# Fitting a minibinder to a mixed surface on PemK

The site on PemK, a growth inhibitor from Mycobacteriaceae, mixes lysines, glutamines and exposed backbone with small nonpolar patches. Covering such a surface strips water from its polar groups, so a binder must replace their hydrogen bonds while still fitting closely.

Target sequence: MALKTIQYRGVYQVLDTDLRLHPHPDDRNQKDTNKKRYFVVLSNREVCYSDDWKYVVGCPTSTDDDQATEYCVHAPKGAGNLPQDCWIRVPAVQPLDKSVLHKGQYCGELKGDPRERLEEAIVDMIGLLT

Starting minibinder, 93 residues: GIDELIDILADLAEKMEEPTKEELKKIAELVKKLSPEELKEVIYEANKRSFIENLKQDGDFSEEEMEEMFKEQKFPSNVLYYLDLAEEYAESQ

In silico complex, binder last:
């Protein structure tokens, strides 16, 4: 049975332990192995769809308003089928092995205003095309 | 049967856990007993259950809202990931 391709502009629920997240003072080693969060895919269609690419690039989310730093992008409930208002953490942009997304739960496609703002924030933060 | 396979796959898909060898063997055995149409039903129901359970944990949507959100999903299902692992395990035996 063949795995599906990684969906362009996809939003996936994944395990926290599969992501590179900043350690909290009380959670230096990430003690909650069942905690999940959403990951928003940024990679282009070729990277998402081709088996030649083992990784995609994307950003995790957070529902914690204390995580709403500069460059973080608000995603309203329902965007990409997200269940709650959250912040897309552009400063935490990272590569992710496609196997993590295959194991994860696809939620939906992030499009419209939240997607446009996300793309603008990425370009601004990392200095590309500016 | 069908119900048992749905239970196993939905739980794995919801929790995103590494399946045990015993789970992989059970999945492979149960799949062998299904028609292609029965397998499609298993995939649909396991995916629906795992999707809804995950939404319940994160939001306060009604059941009608969650089912509508699920119907808007076309791809992908991590149930397929677990079925692929079980197939690979069975082929290695």
């Amino acid at each position: 049975m063949a795995l599906k391709t990684i969906q362009y502009r996809g939003v996936y629920q994944v395990l926290d332990t599969d992501l590179r997240l900043h350690p909290h003072p009380d959670d230096r080693n990430q003690k909650d192995t069942n905690k999940k969060r959403y990951f928003v895919v940024l990679s282009n269609r070729e990277v998402c769809y081709s088996d030649d690419w083992k990784y995609v690039v994307g950003c995790p989310t957070s529902t914690d308003d204390d995580q709403a730093t500069e460059y973080c992008v608000h995603a309203p409930k329902g965007a990409g089928n997200l269940p709650q208002d959250c912040w897309i953490r552009v400063p935490a942009v990272q590569p992710l092995d496609k196997s993590v997304l295959h194991k994860g739960q696809y939620c939906g496609e992030l499009k419209g205003d939240p997607r446009e703002r996300l793309e603008e924030a990425i370009v601004d933060m990392i200095g590309l095309l500016t | 049967g069908i119900d048992e396979l749905i239970d196993i796959l939905a739980d794995l898909a919801e929790k995103m856990e590494e399946p045990t060898k015993e789970e992989l063997k059970k999945i492979a055995e149960l799949v062998k007993k299904l028609s292609p149409e029965e397998l499609k039903e298993v995939i649909y129901e396991a995916n629906k259950r795992s999707f809804i359970e995950n939404l319940k944990q994160d939001g306060d949507f009604s059941e009608e809202e969650m089912e509508e959100m699920f119907k808007e999903q076309k791809f992908p299902s991590n149930v397929l990931y677990y079925l692929d692992l079980a197939e690979e395990y069975a082929e290695s035996q």

All structures and binding effects here are computed, and none is measured. Each mutant is built on the best design so far, the incumbent, and compared with it.

## The central strands and neighbouring loops

By the model's reckoning, the double mutant M16R, N78L is a far weaker binder than the starting design. Originally, binder Met16 nestles among target Gln13, Val14, Leu15, Gly104 and Gln105, while binder Asn78 hydrogen-bonds to the backbone of target Lys103 and Gly104. The mutant cannot be placed reliably on the target. Arginine brings charge into a close-fitting spot and leucine cannot form side-chain hydrogen bonds, so either could be responsible.

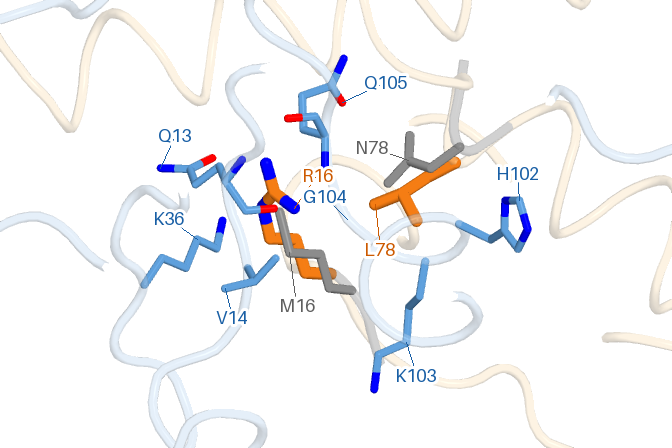
M16R and N78L laid onto the earlier design's pose near target Gln13, Val14, Lys103 and Gly104, with old side chains gray, new ones orange and target residues blue. Here and below, any dashes link polar atoms that lie close in one sampled model; the text counts only contacts that most of the models share.

The E14L variant's affinity probably stays level with the incumbent's. Position 14, in the binder's first helix, hydrogen-bonds to target Lys36 through its backbone, which leucine can do equally well. Binder Asn54 loses its bond to that lysine at no evident cost. The incumbent stays.

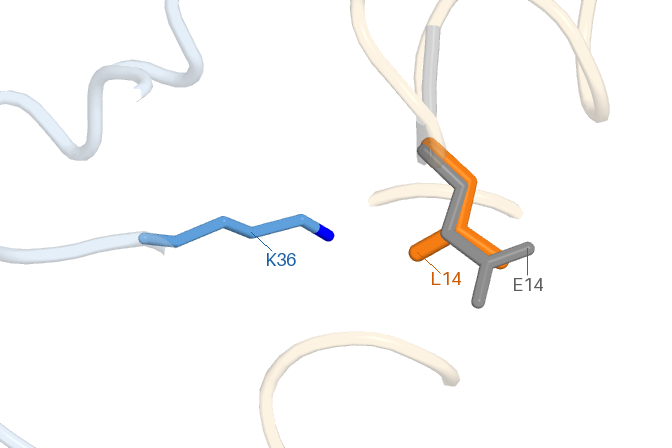
E14L beside target Lys36.

Mutant E14D has diminished predicted binding. Aspartate keeps the backbone bond and adds a salt bridge to target Lys36, which binder Met16 now touches too. These contacts do not explain the decline, though aspartate suits a helix less well than glutamate or leucine.

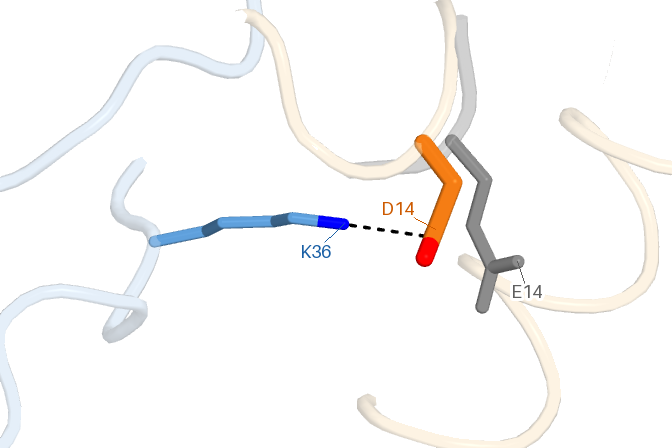
E14D beside target Lys36.

## The loop and helix facing the target's N-terminus

The short version for F75L: likely no change. Binder Phe75, in a loop, only grazes target Gln7 and Tyr106. Leucine sits against both more firmly without any predicted benefit, and is not kept.

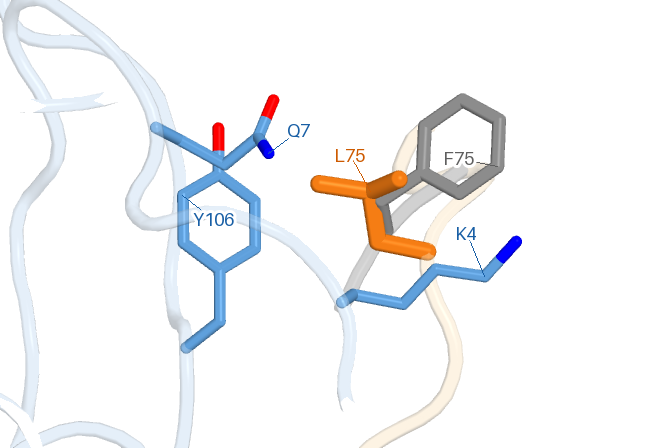
F75L with target Lys4, Gln7 and Tyr106.

Against the target, F75D is predicted to make a better binder, and it becomes the incumbent. Aspartate leaves target Gln7 and Tyr106 and merely brushes Lys4. Elsewhere, binder Glu18 gains a salt bridge to target Lys103, and binder Pro76 loses contact with Gln7. A polar residue may suit this lightly engaged loop position better than phenylalanine or leucine, but the gain could be indirect.

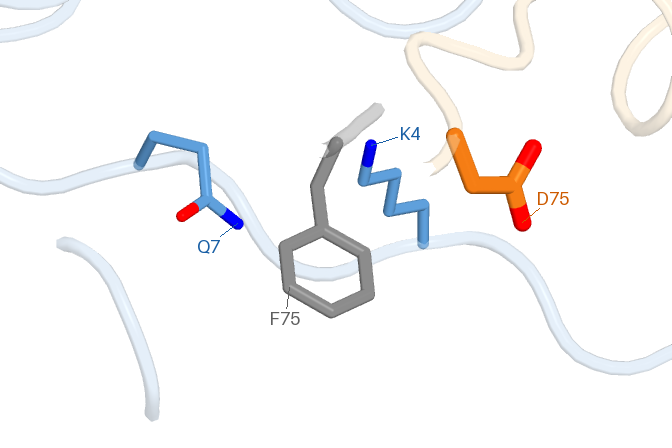
F75D with target Lys4 and Gln7.

Once N78F is made, the binder is expected to grip far more loosely than the incumbent. Asn78, in binder helix 5, lies against target Lys103 and Gly104 and bonds to the Lys103 backbone. With phenylalanine, no dependable binding arrangement emerges. Together with the earlier leucine mutant, this suggests a need for a compact hydrogen-bonding group here.

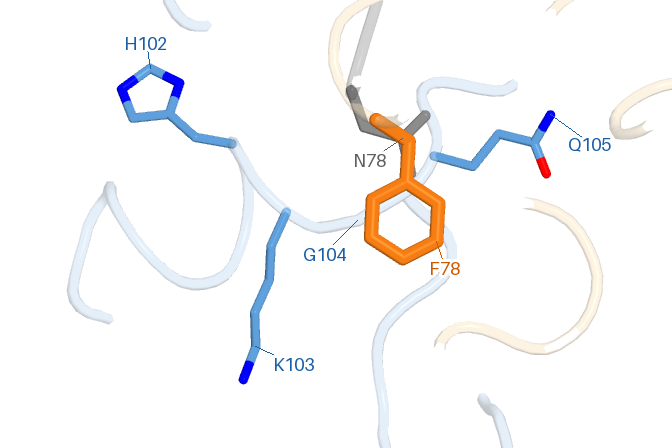
N78F with target His102, Lys103, Gly104 and Gln105.

The model rates the Y81M, E87Q variant a weaker binder than the incumbent. In helix 5, methionine keeps Tyr81's contacts with target His102 and Lys103 and also reaches Leu3. Glutamine gives up Glu87's hydrogen bond to the backbone of target Met1. Losing the ring or the bond could outweigh the added contacts, but the two mutations cannot be separated.

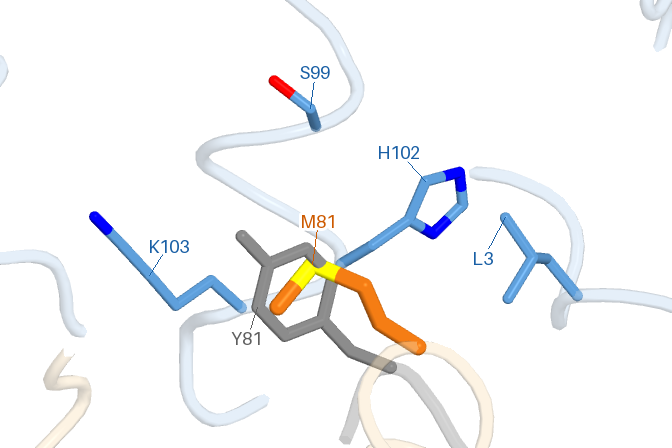
Y81M with target Leu3, Ser99, His102 and Lys103.

## The edges around target Lys77, Pro83 and Met1

The D60G variant's affinity probably rises above the incumbent's, and it takes over. Binder Asp60, a loop residue, forms a salt bridge with target Lys77 in the starting design but has no lasting contact in the F75D design. Glycine hydrogen-bonds to Lys77 through its backbone. Binder Leu55 also meets target Pro83 and binder Phe61 reaches target Leu82, although binder Asp58 loses its bond to target Gln13. Glycine permits backbone angles that other residues resist, which may let this loop settle closer.

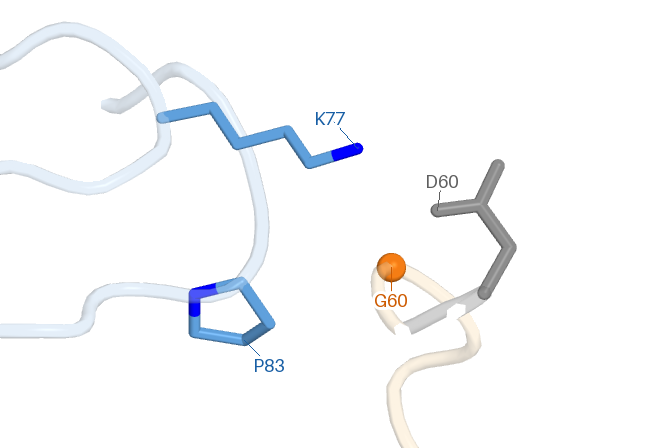
D60G with target Lys77 and Pro83.

For mutant L83A, predicted binding is diminished. Binder Leu83, in helix 5, rests against target Met1, and alanine still touches it. The smaller side chain presumably buries less nonpolar surface or supports the binder's fold less well.

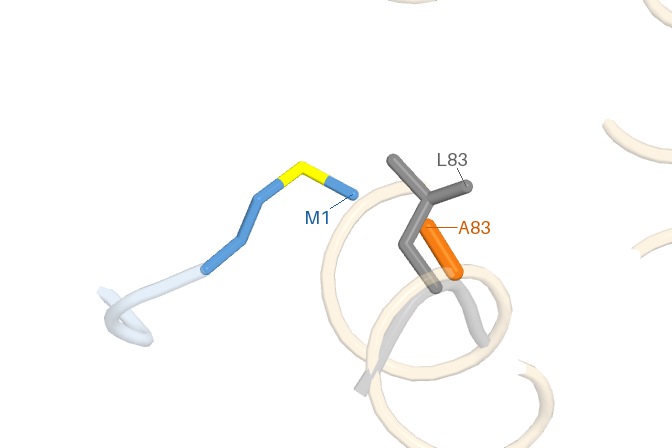
L83A beside target Met1.

The short version for N54G with G60E: likely worse binding. Glycine in binder helix 3 erases Asn54's hydrogen bond to target Lys36 and may loosen the helix. Glutamate at 60 loses the backbone bond to target Lys77. Binder Phe61 also leaves target Leu82, and binder Gln73 and Asn78 lose their bonds to the target backbone. Either mutation could drive these losses.

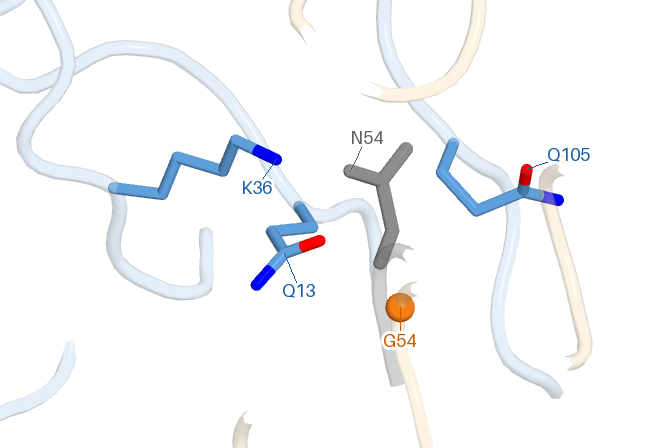
N54G with target Gln13, Lys36 and Gln105.

The pair L55Y and E72S makes for a better binder in the prediction, and both are carried forward. Leu55, in helix 3, touches only target Pro83. Tyrosine spreads across Asn81, Pro83 and Cys107 and hydrogen-bonds to the Asn81 backbone, while binder Asp58 settles against target Tyr38. Position 72, in helix 4, has no persistent target contact before or after. A ring with a polar tip suits this mixed patch, so tyrosine is the likelier contributor, although neither mutation is tested alone.

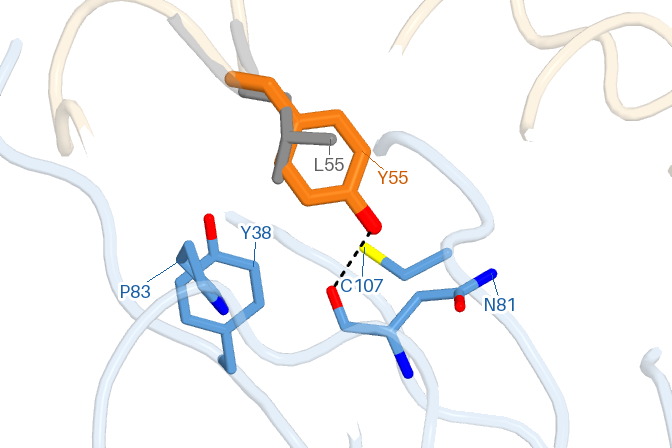
L55Y with target Tyr38, Asn81, Pro83 and Cys107.

## The surroundings of target Lys36

With M16E, the binder is expected to hold the target far more loosely than the incumbent does. Glutamate forms a salt bridge with target Lys36 and stays against Leu15 and Gly104, but abandons methionine's contacts with Gln13, Val14 and Gln105. The bridge from binder Glu18 to target Lys103 also goes. As the earlier arginine mutant hinted, this loop position seems to need an uncharged side chain that fills the space.

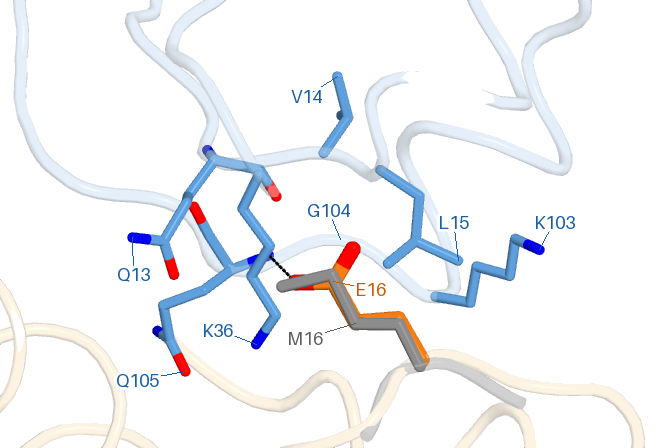
M16E with target Gln13, Val14, Leu15, Lys36, Gly104 and Gln105.

By the model's estimate, N54D is a far weaker binder than the incumbent. Binder Asn54 hydrogen-bonds to target Lys36 and, through its backbone, to Gln13. Aspartate trades these for a salt bridge to Lys36, and binder Asp58 loses its snug fit with target Tyr38. New hydrogen bonds from binder Gln73, Asp75 and Asn78 do not compensate. Since the shape hardly changes, the likely costs are dehydrating a charge and losing the amide's donor group.

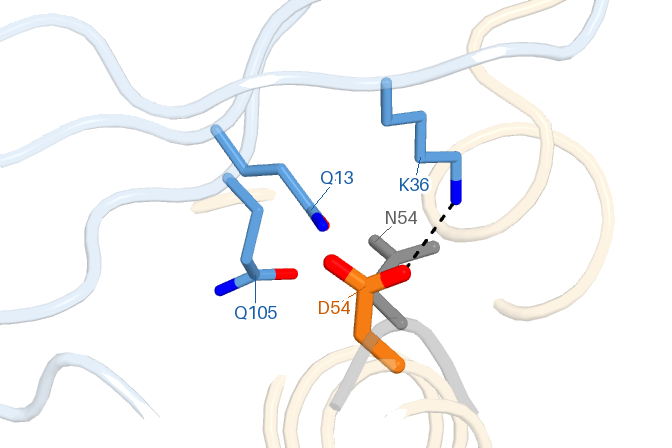
N54D with target Gln13, Lys36 and Gln105.

The S50D variant's affinity probably sinks far below the incumbent's. Ser50, in helix 3, only skims target Gln105. Aspartate pairs with target Lys36, and the whole binder shifts. Some new contacts form, but binder Glu14 loses its bond to Lys36, Glu18 its bridge to target Lys103, and Leu39 its contact with target Met1. The new charge appears to fit only by disturbing the wider interface.

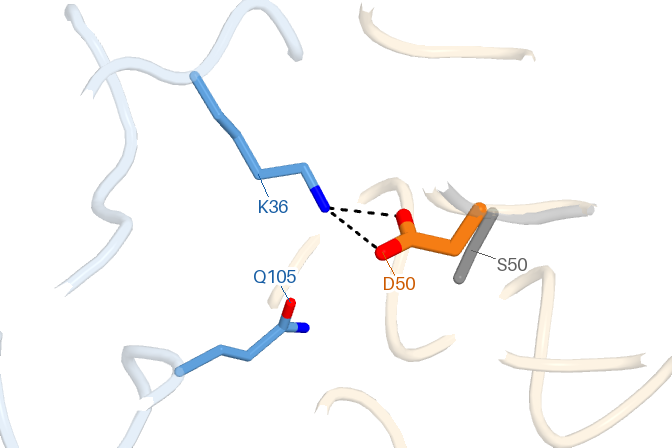
S50D with target Lys36 and Gln105, the old binder laid onto the new pose.

## The contacts near target Lys77 and Lys103

Mutant L12A, G60D shows diminished binding in the model. Position 12, in helix 1, holds no steady contact with the target as either residue. Aspartate at 60 loses glycine's backbone bond to target Lys77, and binder Phe61 leaves target Asn81. Binder Glu18 and Asn54 also lose polar contacts, while Gln73 and Tyr82 gain some. This fits a preference for glycine at 60, though alanine at 12 could weaken the fold.

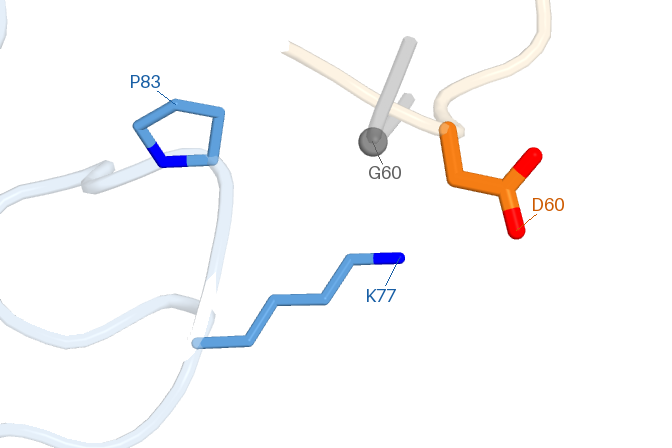
G60D, from the mutant that also carries L12A, with target Lys77 and Pro83.

The short version for E14L with G60D: likely much worse binding. Leucine preserves the backbone bond to target Lys36, but aspartate again loses the one to Lys77. Binder Phe61 slips from target Asn81, and binder Asp58 fits less closely against target Tyr38. E14L was neutral in an earlier design, so suspicion falls on G60D, although the mutations may interact.

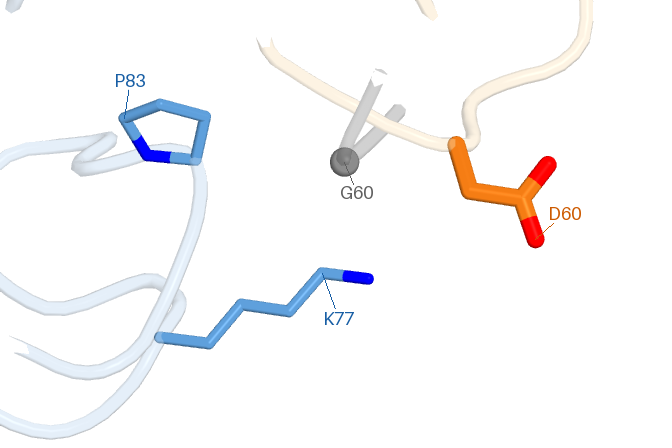
G60D, from the mutant that also carries E14L, with target Lys77 and Pro83.

Against the target, Y82N makes for a worse predicted binder. Binder Tyr82, in helix 5, has only a glancing contact with target Lys103, and asparagine has none that lasts. Binder Asp84 gains contact with target Met1, while binder Tyr55 lies less closely against target Asn81. These small changes explain little, and the ring may matter mainly to the binder's own structure.

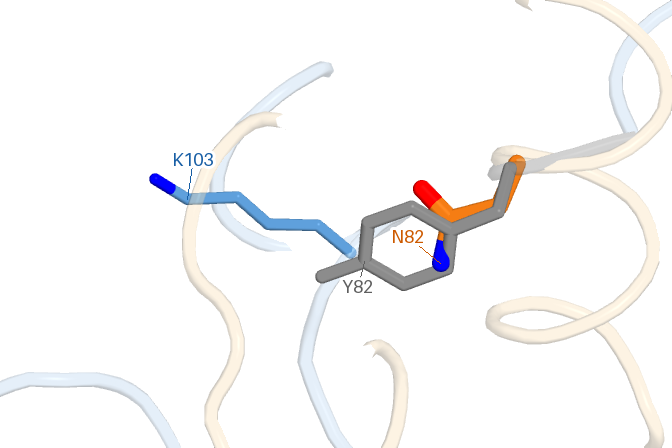
Y82N beside target Lys103.

Once F61E is made, the computed grip is looser than the incumbent's. Binder Phe61 covers target Lys77, Asn81, Leu82 and Pro83, whereas glutamate offers only a salt bridge to Lys77. Binder Tyr55 also loses its hold on Asn81, suggesting that the two rings support each other on this target loop.

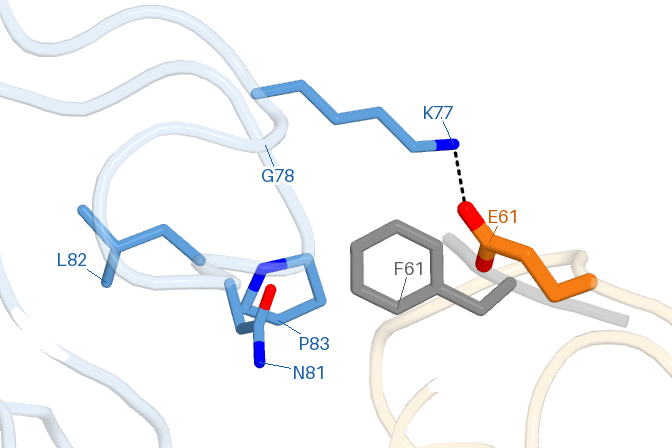
F61E with target Lys77, Gly78, Asn81, Leu82 and Pro83.

## What the target asks of a binder

The best design carries F75D, D60G, L55Y and E72S. It is predicted to bind far better than the start, with a confidently modelled interface.

Final sequence: GIDELIDILADLAEKMEEPTKEELKKIAELVKKLSPEELKEVIYEANKRSFIENYKQDGGFSEEEMEEMFKSQKDPSNVLYYLDLAEEYAESQ

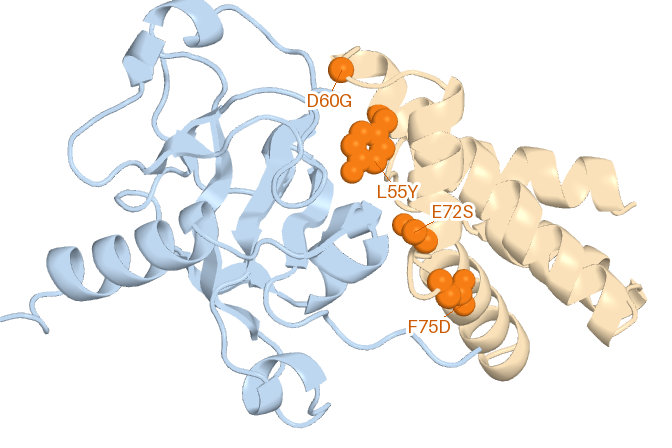
The whole final complex, with the target pale blue, the binder pale orange and side chains that differ from the start as orange spheres.

The predictions favor an uncharged, space-filling methionine at binder position 16, with neutral amides at 54, facing target Lys36, and at 78, facing the backbone of target Lys103 and Gly104. Around target Lys77 to Pro83, they favor glycine at 60, phenylalanine at 61 and probably tyrosine at 55. Aspartate is preferred at 75, and Tyr82 and Leu83 are worth keeping, as is the Tyr81 and Glu87 pair. Binder Asp58 and Gln73 supply further hydrogen bonds, though neither is tested by mutation.

The predictions argue against hydrophobic replacements for Asn78 and against adding an acid simply because a lysine is near. New salt bridges to target Lys36 from positions 14, 16, 50 and 54, and to Lys77 from 61, all come with weaker predicted binding. On this surface, close fit and well-placed hydrogen bonds appear to count for more than an extra charge pair.